Interviewer: The target is an alphaproteobacterial nitrogen starvation response protein of the MSMEG_0570 family: MPEVRFTLRWPDGSEDVCYSPSTVITRFFTVGESYALPDFLTRARIGYEKASMRVAERYGYACTAAMAELDRIEARAATFEGQAEAAVACTAMSQ

The starting binder is a nanobody, numbered sequentially rather than by an antibody scheme: DVQLVESGGGLVQAGGSLRLSCAASGFTIRDYIMYWGRQAPGKGREWVSGISRIDGYKAYASSVKGRFTISRDNAKNTLYLQMNNLKPEDTALYYCAKADRHSMAYISYWGQGTQVTVSS

Structure prediction before any mutation:
């Protein structure tokens, strides 16, 4: 199953490389775009839930790596809650 | 306490239809990924279908795609599986499950199940 890696820039300027086991995540993030924190979280949650379900649909088991990655992303995002106009940018994406 | 109670199983002829229900209590099904699974005699558990929490995305095992439809009624806190064009190989104990996405465990709670038997 094709994998995707994409890079997020957080409000403090730091970057994370994120993994997805499915290309479905590419429908939710565009390189060069920034997303307000609530919008970013909605996109991440929907995208990773779909990615996990695509793995289950194909192989008959849930993808724990996808859910772990979402947990990590949510934990990082939580450190920026309460910051006015916090946004997350997608700066790179591999095919 | 979390409870999942499946119903709607029974004996049906091949080609027939059944609708399974899974009544949930102790939690709100909208907040969780929900699944149907089944276990045929002498076999391991098989994932059948799932529905995501946020946008209601539905996924199906290849063996049931096009024949089964998962749905939920958030007002009744109930998950459904519409099963059409049933085949003898669909004979199994069917159960619903609540996934806990914050742990390495894929499924946190299971119901007791409802038996579906498809005669040829």
């Amino acid at each position: 199953m094709p994998e995707v890696r994409f890079t997020l820039r957080w409000p403090d300027g730091s970057e994370d490389v994120c993994y997805s086991p499915s290309t479905v995540i590419t429908r939710f993030f565009t390189v060069g775009e920034s997303y307000a924190l609530p919008d970013f979280l909605t996109r991440a949650r929907i995208g990773y839930e779909k990615a996990s379900m695509r793995v289950a649909e194909r192989y008959g088991y849930a993808c724990t790596a996808a859910m772990a990655e979402l947990d990590r992303i949510e934990a990082r995002a939580a450190t920026f809650e309460g910051q006015a106009e916090a946004a997350v940018a997608c700066t790179a994406m591999s095919q | 306490d979390v409870q999942l109670v499946e119903s709607g199983g029974g004996l049906v002829q091949a080609g027939g239809s059944l609708r399974l229900s899974c009544a949930a209590s102790g939690f709100t099904i909208r907040d969780y990924i929900m699944y149907w699974g089944r276990q045929a005699p002498g076999k391991g558990r098989e994932w059948v279908s799932g529905i995501s929490r946020i946008d209601g995305y539905k996924a199906y095992a290849s063996s049931v795609k096009g024949r089964f439809t998962i749905s939920r009624d958030n007002a009744k806190n109930t998950l459904y599986l519409q099963m059409n064009n049933l085949k003898p190989e669909d004979t199994a104990l069917y159960y619903c499950a609540k996934a806990d996405r914050h742990s390495m465990a894929y499924i946190s709670y299971w119901g007791q199940g409802t038996q579906v038997t498809v005669s040829s």

Where does it sit?

Designer: On a mostly helical surface. CDR2 meets the target's Arg45, Ile46, Glu49, Lys50 and Met53, with CDR1 also touching Glu49. The framework covers Ala56 and Glu57, while CDR3 reaches Met67, Asp71, Glu74 and the loop residue Ala62. All structures and outcomes here are computed predictions, unverified by measurement.

Interviewer: In CDR3, Tyr106 touches target Ala62, and Ser108 has no steady partner. Should I worry that Tyr106→Trp + Ser108→Leu might wreck binding?

Designer: No, predicted binding improves, and this becomes the parent, the design we build on. Trp106 lies against target Thr64 and Met67, while Leu108 grazes Ala62, which binder Tyr35 now touches too. Broader nonpolar coverage probably helps.

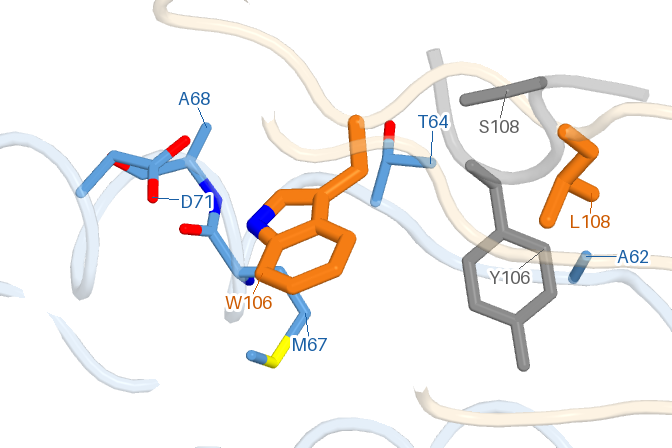
Tyr106→Trp + Ser108→Leu near target Ala62, Thr64 and Met67, with old side chains gray and overlaid on the new pose, new ones orange and the target blue. Here and below, any dashes link polar atoms that lie close in one sampled model; the discussion ignores those that don't recur across predictions.

Interviewer: CDR1's Tyr35 contacts target Met53 and Ala62, and CDR2's Gly50 brushes Met53. Does Tyr35→Glu + Gly50→Leu gain or lose affinity?

Designer: It loses a great deal of predicted affinity, leaving no reliable binding pose. A charge beside nonpolar residues could be responsible, as could crowding where glycine was.

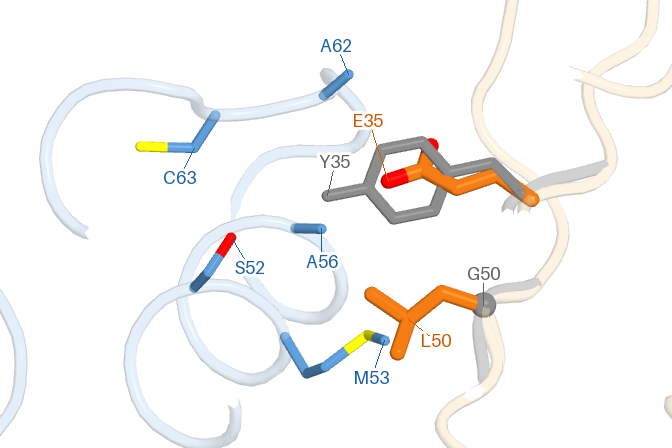
Tyr35→Glu + Gly50→Leu, overlaid on the parent's pose near target Met53 and Ala62.

Interviewer: CDR1's Ile33 touches target Glu49 and Met67, and CDR2's Ile51 just reaches Met53. Does Ile33→Lys + Ile51→Tyr destabilize the association?

Designer: Yes, the modelled association is far less stable, and the binder's placement is uncertain. Lysine may be too buried to profit from Glu49, or tyrosine may distort CDR2.

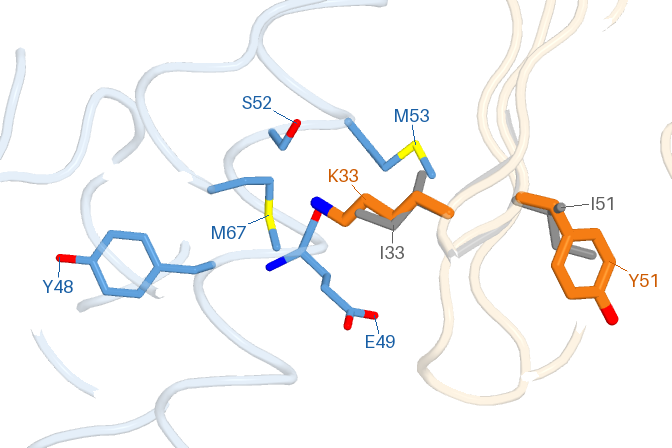
Ile33→Lys + Ile51→Tyr, overlaid on the parent's pose near target Glu49, Met53 and Met67.

Interviewer: CDR2's Ile54 rests against target Arg45, Ile46 and Glu49, with a backbone hydrogen bond to Glu49. Any benefit from Ile54→Ala?

Designer: None. It's a large predicted liability, with no convincing pose. Alanine retains the backbone's bonding ability, so the missing hydrophobic bulk is the likely cause.

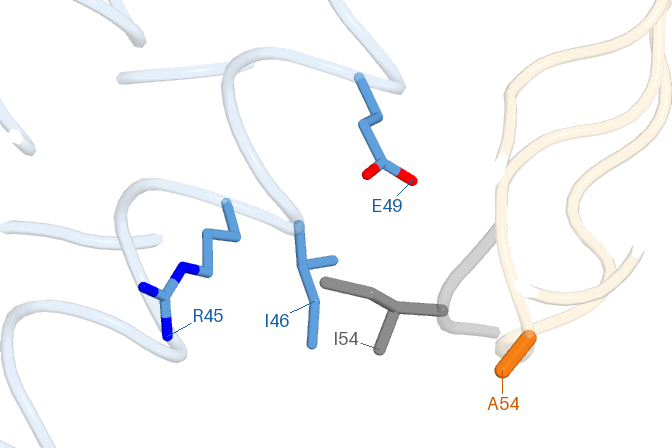
Ile54→Ala, overlaid on the parent's pose near target Arg45, Ile46 and Glu49.

Interviewer: The binder's Ser52, also in CDR2, touches target Glu49. Is the design improved by Ser52→Thr?

Designer: It appears so in the prediction, and this becomes the parent. Thr52 keeps that contact and adds target Met53, probably because its extra methyl fills a small gap.

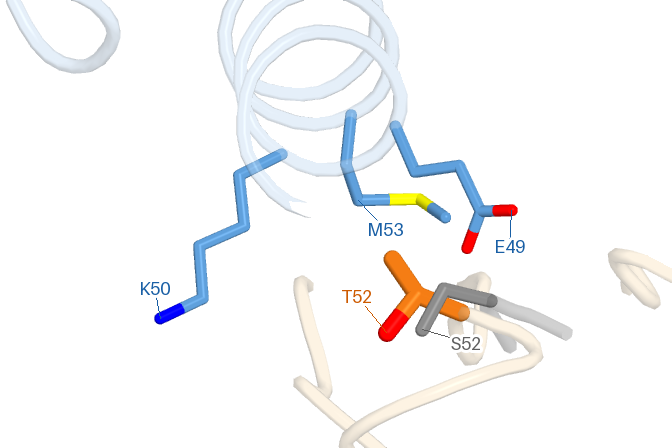
Ser52→Thr beside target Glu49, Lys50 and Met53.

Interviewer: Ile33 still touches target Glu49 and Met67. In CDR3, Ala99 has no steady partner and Arg101 forms a salt bridge with target Asp71. Is Ile33→Met + Ala99→Met + Arg101→Lys stronger or weaker?

Designer: Stronger, as modelled, and all three carry forward. Met33 adds target Met53, Met99 reaches Ala62, and Lys101 keeps the bridge, though binder Tyr60 loses a backbone hydrogen bond to target Glu57. Flexible methionines plausibly fit this nonpolar patch, but the step isolates no single mutation.

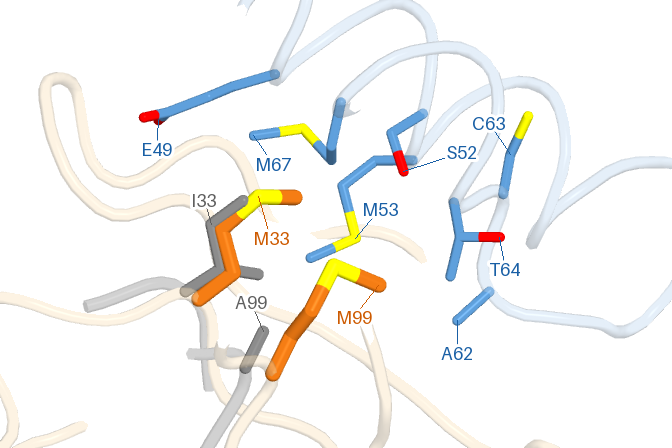
Ile33→Met + Ala99→Met near target Glu49, Met53, Ala62 and Met67.

Interviewer: Take Met33→Lys + Ala59→Ile + Lys101→Asn. Met33 and Lys101 have those contacts, and CDR2's Ala59 touches target Met53 and Glu57. Should I fear for binding?

Designer: Yes, it is predicted to worsen sharply, with no dependable pose. Burying a charge, crowding position 59 and removing the salt bridge could each contribute.

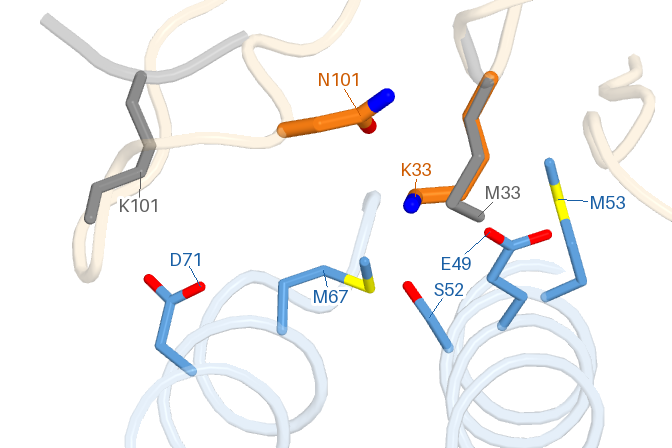
Met33→Lys + Lys101→Asn, overlaid on the parent's pose near target Glu49, Met53, Met67 and Asp71.

Interviewer: CDR3's Ser103 and Met104 make no lasting target contact. Does Ser103→Tyr + Met104→Gly gain or lose affinity?

Designer: Neither; predicted affinity is about the same, so the parent stays. The replacements don't engage the target either, which probably explains it.

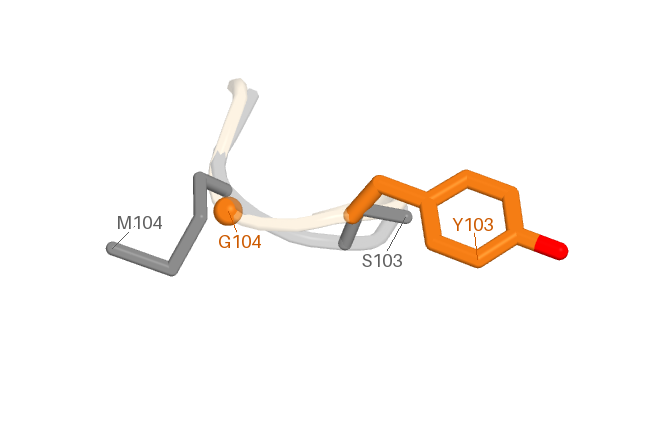
Ser103→Tyr + Met104→Gly, with no target residue close enough to draw.

Interviewer: Does Ser103→Tyr alone, at that unengaged position, make the association less stable?

Designer: No, computed stability is about the same, and the parent is kept. Tyr103 again finds no partner. Together, these steps suggest that losing the Met104 side chain matters little too.

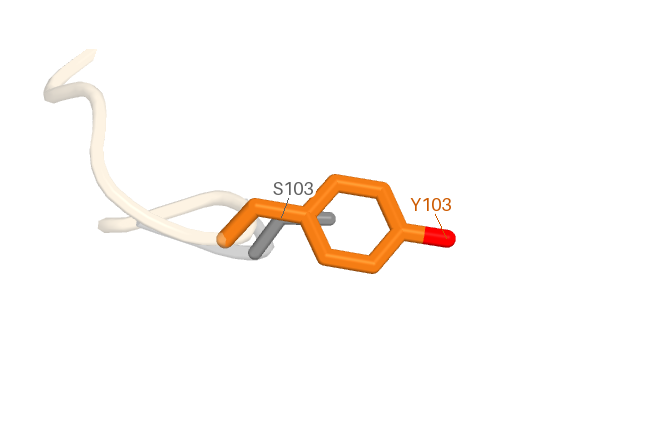
Ser103→Tyr, with no target residue within drawing range.

Interviewer: Met33 spans target Glu49, Met53 and Met67. Any binding benefit from Met33→Val?

Designer: None; it's a predicted liability. Val33 keeps only Glu49, apparently being too short to reach either target methionine.

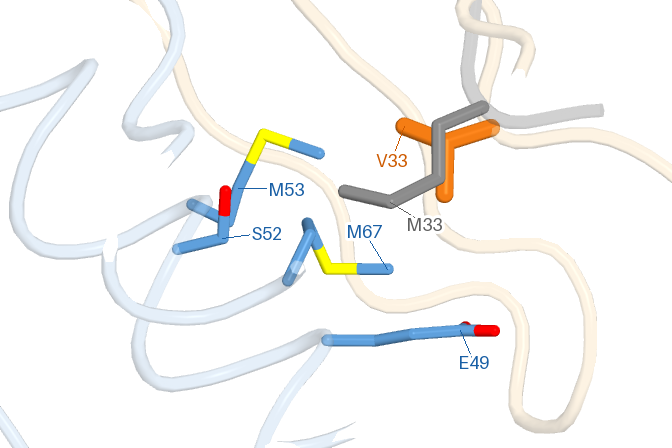
Met33→Val beside target Glu49, Met53 and Met67.

Interviewer: CDR2's Asp55 forms a salt bridge with target Lys50. Does Asp55→Ala improve the binder?

Designer: It appears not; predicted binding worsens. Ala55 only skims target Ile46, which seems a poor exchange for the charge pair.

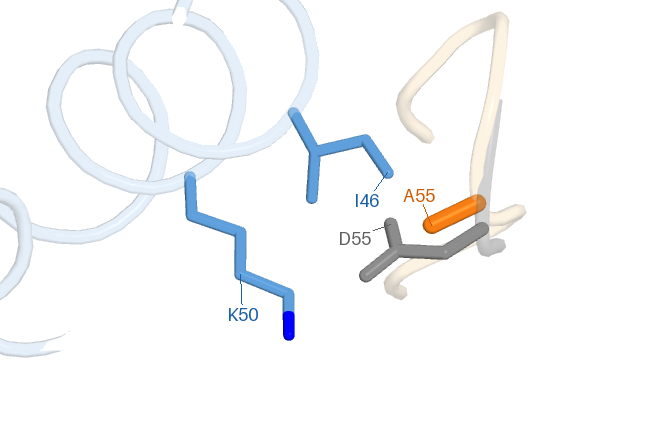
Asp55→Ala beside target Ile46 and Lys50.

Interviewer: Tyr35 contacts target Met53 and Ala62, and Thr52 contacts Glu49 and Met53. Would Tyr35→Arg + Thr52→Ser give a stronger or weaker binder?

Designer: Much weaker in the model, without a trustworthy pose. Earlier parents tolerate Ser52, so I suspect mainly the arginine, a charge placed against a nonpolar surface.

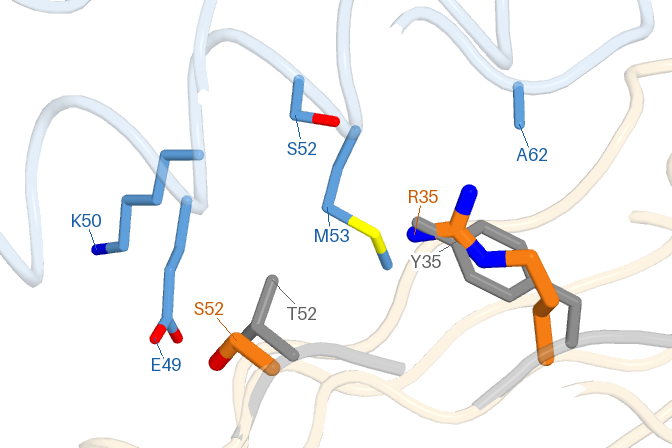
Tyr35→Arg + Thr52→Ser, overlaid on the parent's pose near target Glu49, Met53 and Ala62.

Interviewer: Met33 touches target Glu49, Met53 and Met67, CDR2's Tyr57 covers Lys50 and Met53, and Met99 meets Ala62. Should Met33→Trp + Tyr57→Glu + Met99→Tyr worry me?

Designer: Yes, binding is predicted to be far worse. Glu57 on the binder forms salt bridges with target Lys50 and Arg54, Trp33 trades target Met53 for Ser52, and Tyr99 shifts to Met67. Binder positions 35 and 57 also lose Met53, Ile54 loses packing against Glu49, and Trp106 loses Thr64. The bulky rings may disturb the fit more than new bridges can repay.

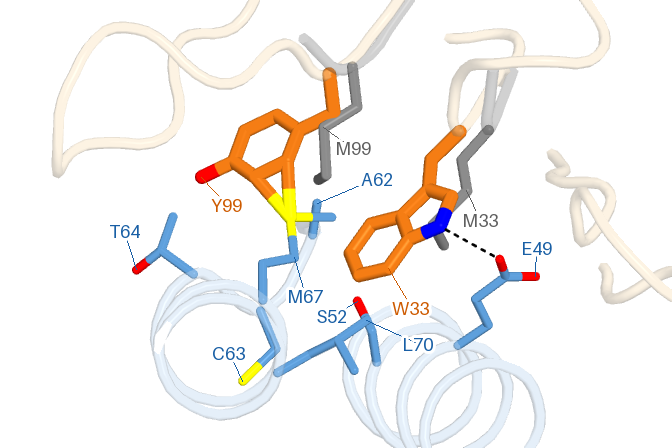
Met33→Trp + Met99→Tyr near target Glu49, Ser52, Ala62 and Met67.

Interviewer: CDR2's Arg53 makes a salt bridge and backbone hydrogen bond with target Glu49, and Met99 touches Ala62. Trp106 now covers target Thr64, Met67, Ala68 and Asp71, hydrogen bonding to Asp71 and Met67's backbone. Does Arg53→Asn + Met99→Trp + Trp106→Tyr gain or lose affinity?

Designer: It loses heavily in the prediction. Asn53 keeps only the backbone bond, and Tyr106 touches just Met67 and Asp71, without hydrogen bonds. Ile54 loses packing against Glu49, and Leu108 against Ala62. Trp99 spreads over target Ala62, Cys63, Thr64 and Met67, and Lys101 gains a bridge to Glu74, but these apparently cannot compensate.

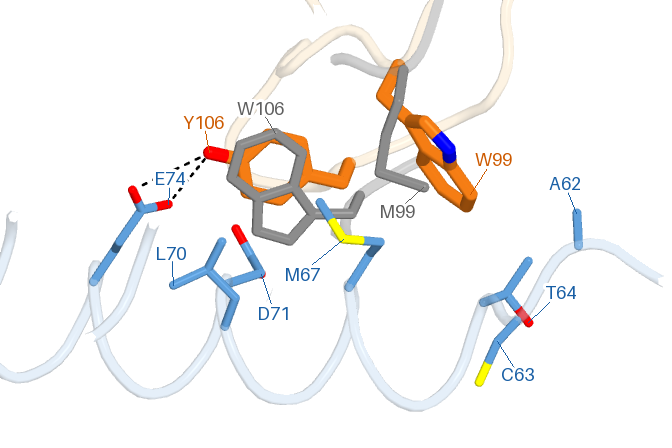
Met99→Trp + Trp106→Tyr near target Ala62, Thr64, Met67 and Asp71, with the parent overlaid on the new pose.

Interviewer: Met33 spans target Glu49, Met53 and Met67, Ile54 covers Arg45, Ile46 and Glu49, and Lys101 pairs with Asp71. Does Met33→Ile + Ile54→Thr + Lys101→His make the association less stable?

Designer: Yes, it is expected to. Ile33 retains only Met67. Thr54 adds a hydrogen bond to Glu49 but packs against Ile46 alone, His101 replaces the salt bridge with a hydrogen bond, and Met99 loses target Ala62. The new bonds probably don't cover the lost packing and charge pairing.

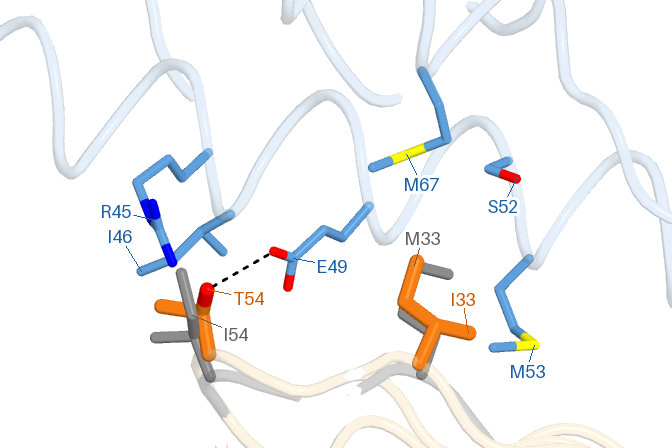
Met33→Ile + Ile54→Thr near target Arg45, Ile46, Glu49, Met53 and Met67.

Interviewer: Neither Asp100 nor Met104 in CDR3 steadily touches the target. Any benefit from Asp100→Thr + Met104→Gly?

Designer: Yes, a predicted benefit, and this becomes the parent. Neither new residue engages the target, so their contacts don't explain it. Since Gly104 looks neutral in the earlier pairing, Thr100 is the likelier contributor, perhaps by altering the loop's shape or charge.

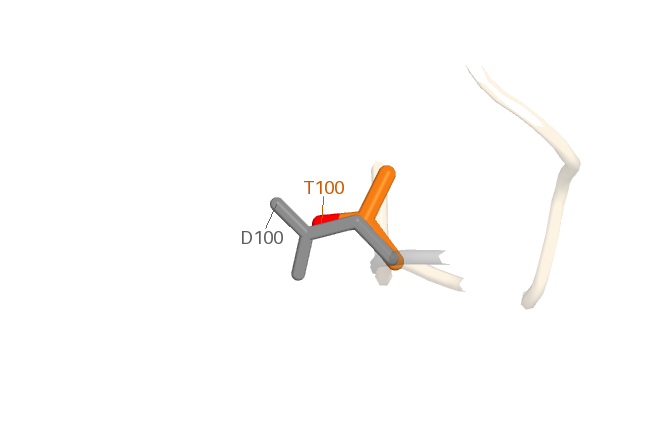
Asp100→Thr, with no target residue near enough to show.

Interviewer: Asp55 pairs with target Lys50, and Tyr57 lies over Lys50 and Met53. Would you call Asp55→Trp + Tyr57→Lys stronger or weaker?

Designer: Far weaker, by prediction. Trp55 touches target Ile46, but the bridge is gone, Lys57 has no steady partner, and Met99 loses the parent's contact with target Thr64. Lys57 may also be repelled by target Lys50 and Arg54.

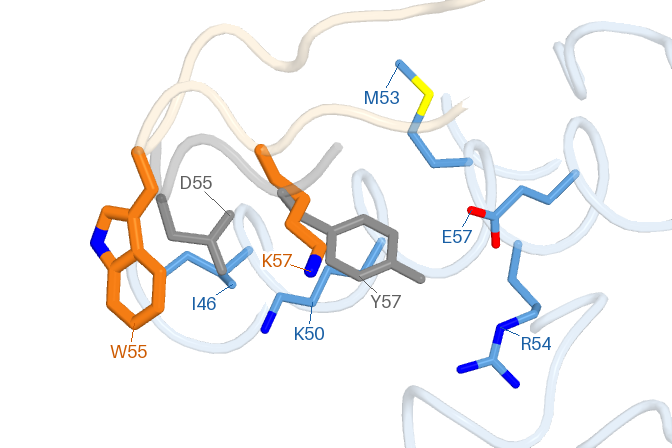
Asp55→Trp + Tyr57→Lys near target Ile46, Lys50, Met53 and Arg54.

Interviewer: Which design comes out best overall?

Designer: The one carrying Ile33→Met + Ser52→Thr + Ala99→Met + Asp100→Thr + Arg101→Lys + Met104→Gly + Tyr106→Trp + Ser108→Leu. Its predicted binding is far better than the starting design's, with moderate confidence in the interface.

Its sequence is: DVQLVESGGGLVQAGGSLRLSCAASGFTIRDYMMYWGRQAPGKGREWVSGITRIDGYKAYASSVKGRFTISRDNAKNTLYLQMNNLKPEDTALYYCAKMTKHSGAWILYWGQGTQVTVSS

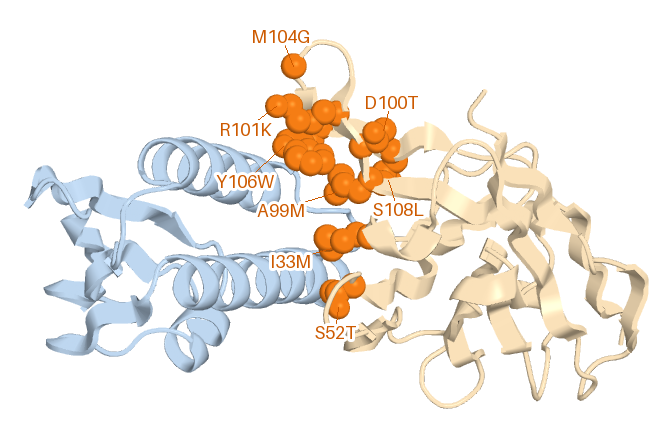
The whole final complex, with the target pale blue, the binder pale orange and side chains that differ from the start as orange spheres.

Interviewer: So what does this target want from a binder?

Designer: The predictions favor close, largely nonpolar packing over target Met53, Ala62, Thr64 and Met67. On the binder, that means long, flexible Met33 and compact Thr52, along with Tyr35, Tyr57, Met99, Trp106 and Leu108, whose support comes only from combined mutations. Position 54 needs hydrophobic bulk against target Arg45 and Ile46.

Around that patch, they favor complementary charges: binder Asp55 with target Lys50, the only pair probed alone, and likewise Arg53 with Glu49, Lys65 with Glu57, and Lys101 with Asp71. They argue against shortening positions 33 or 54 or removing the acid at 55. More tentatively, they disfavor charges at 33, 35 or 57, and large rings at 33 or 99 that add contacts at their neighbors' expense.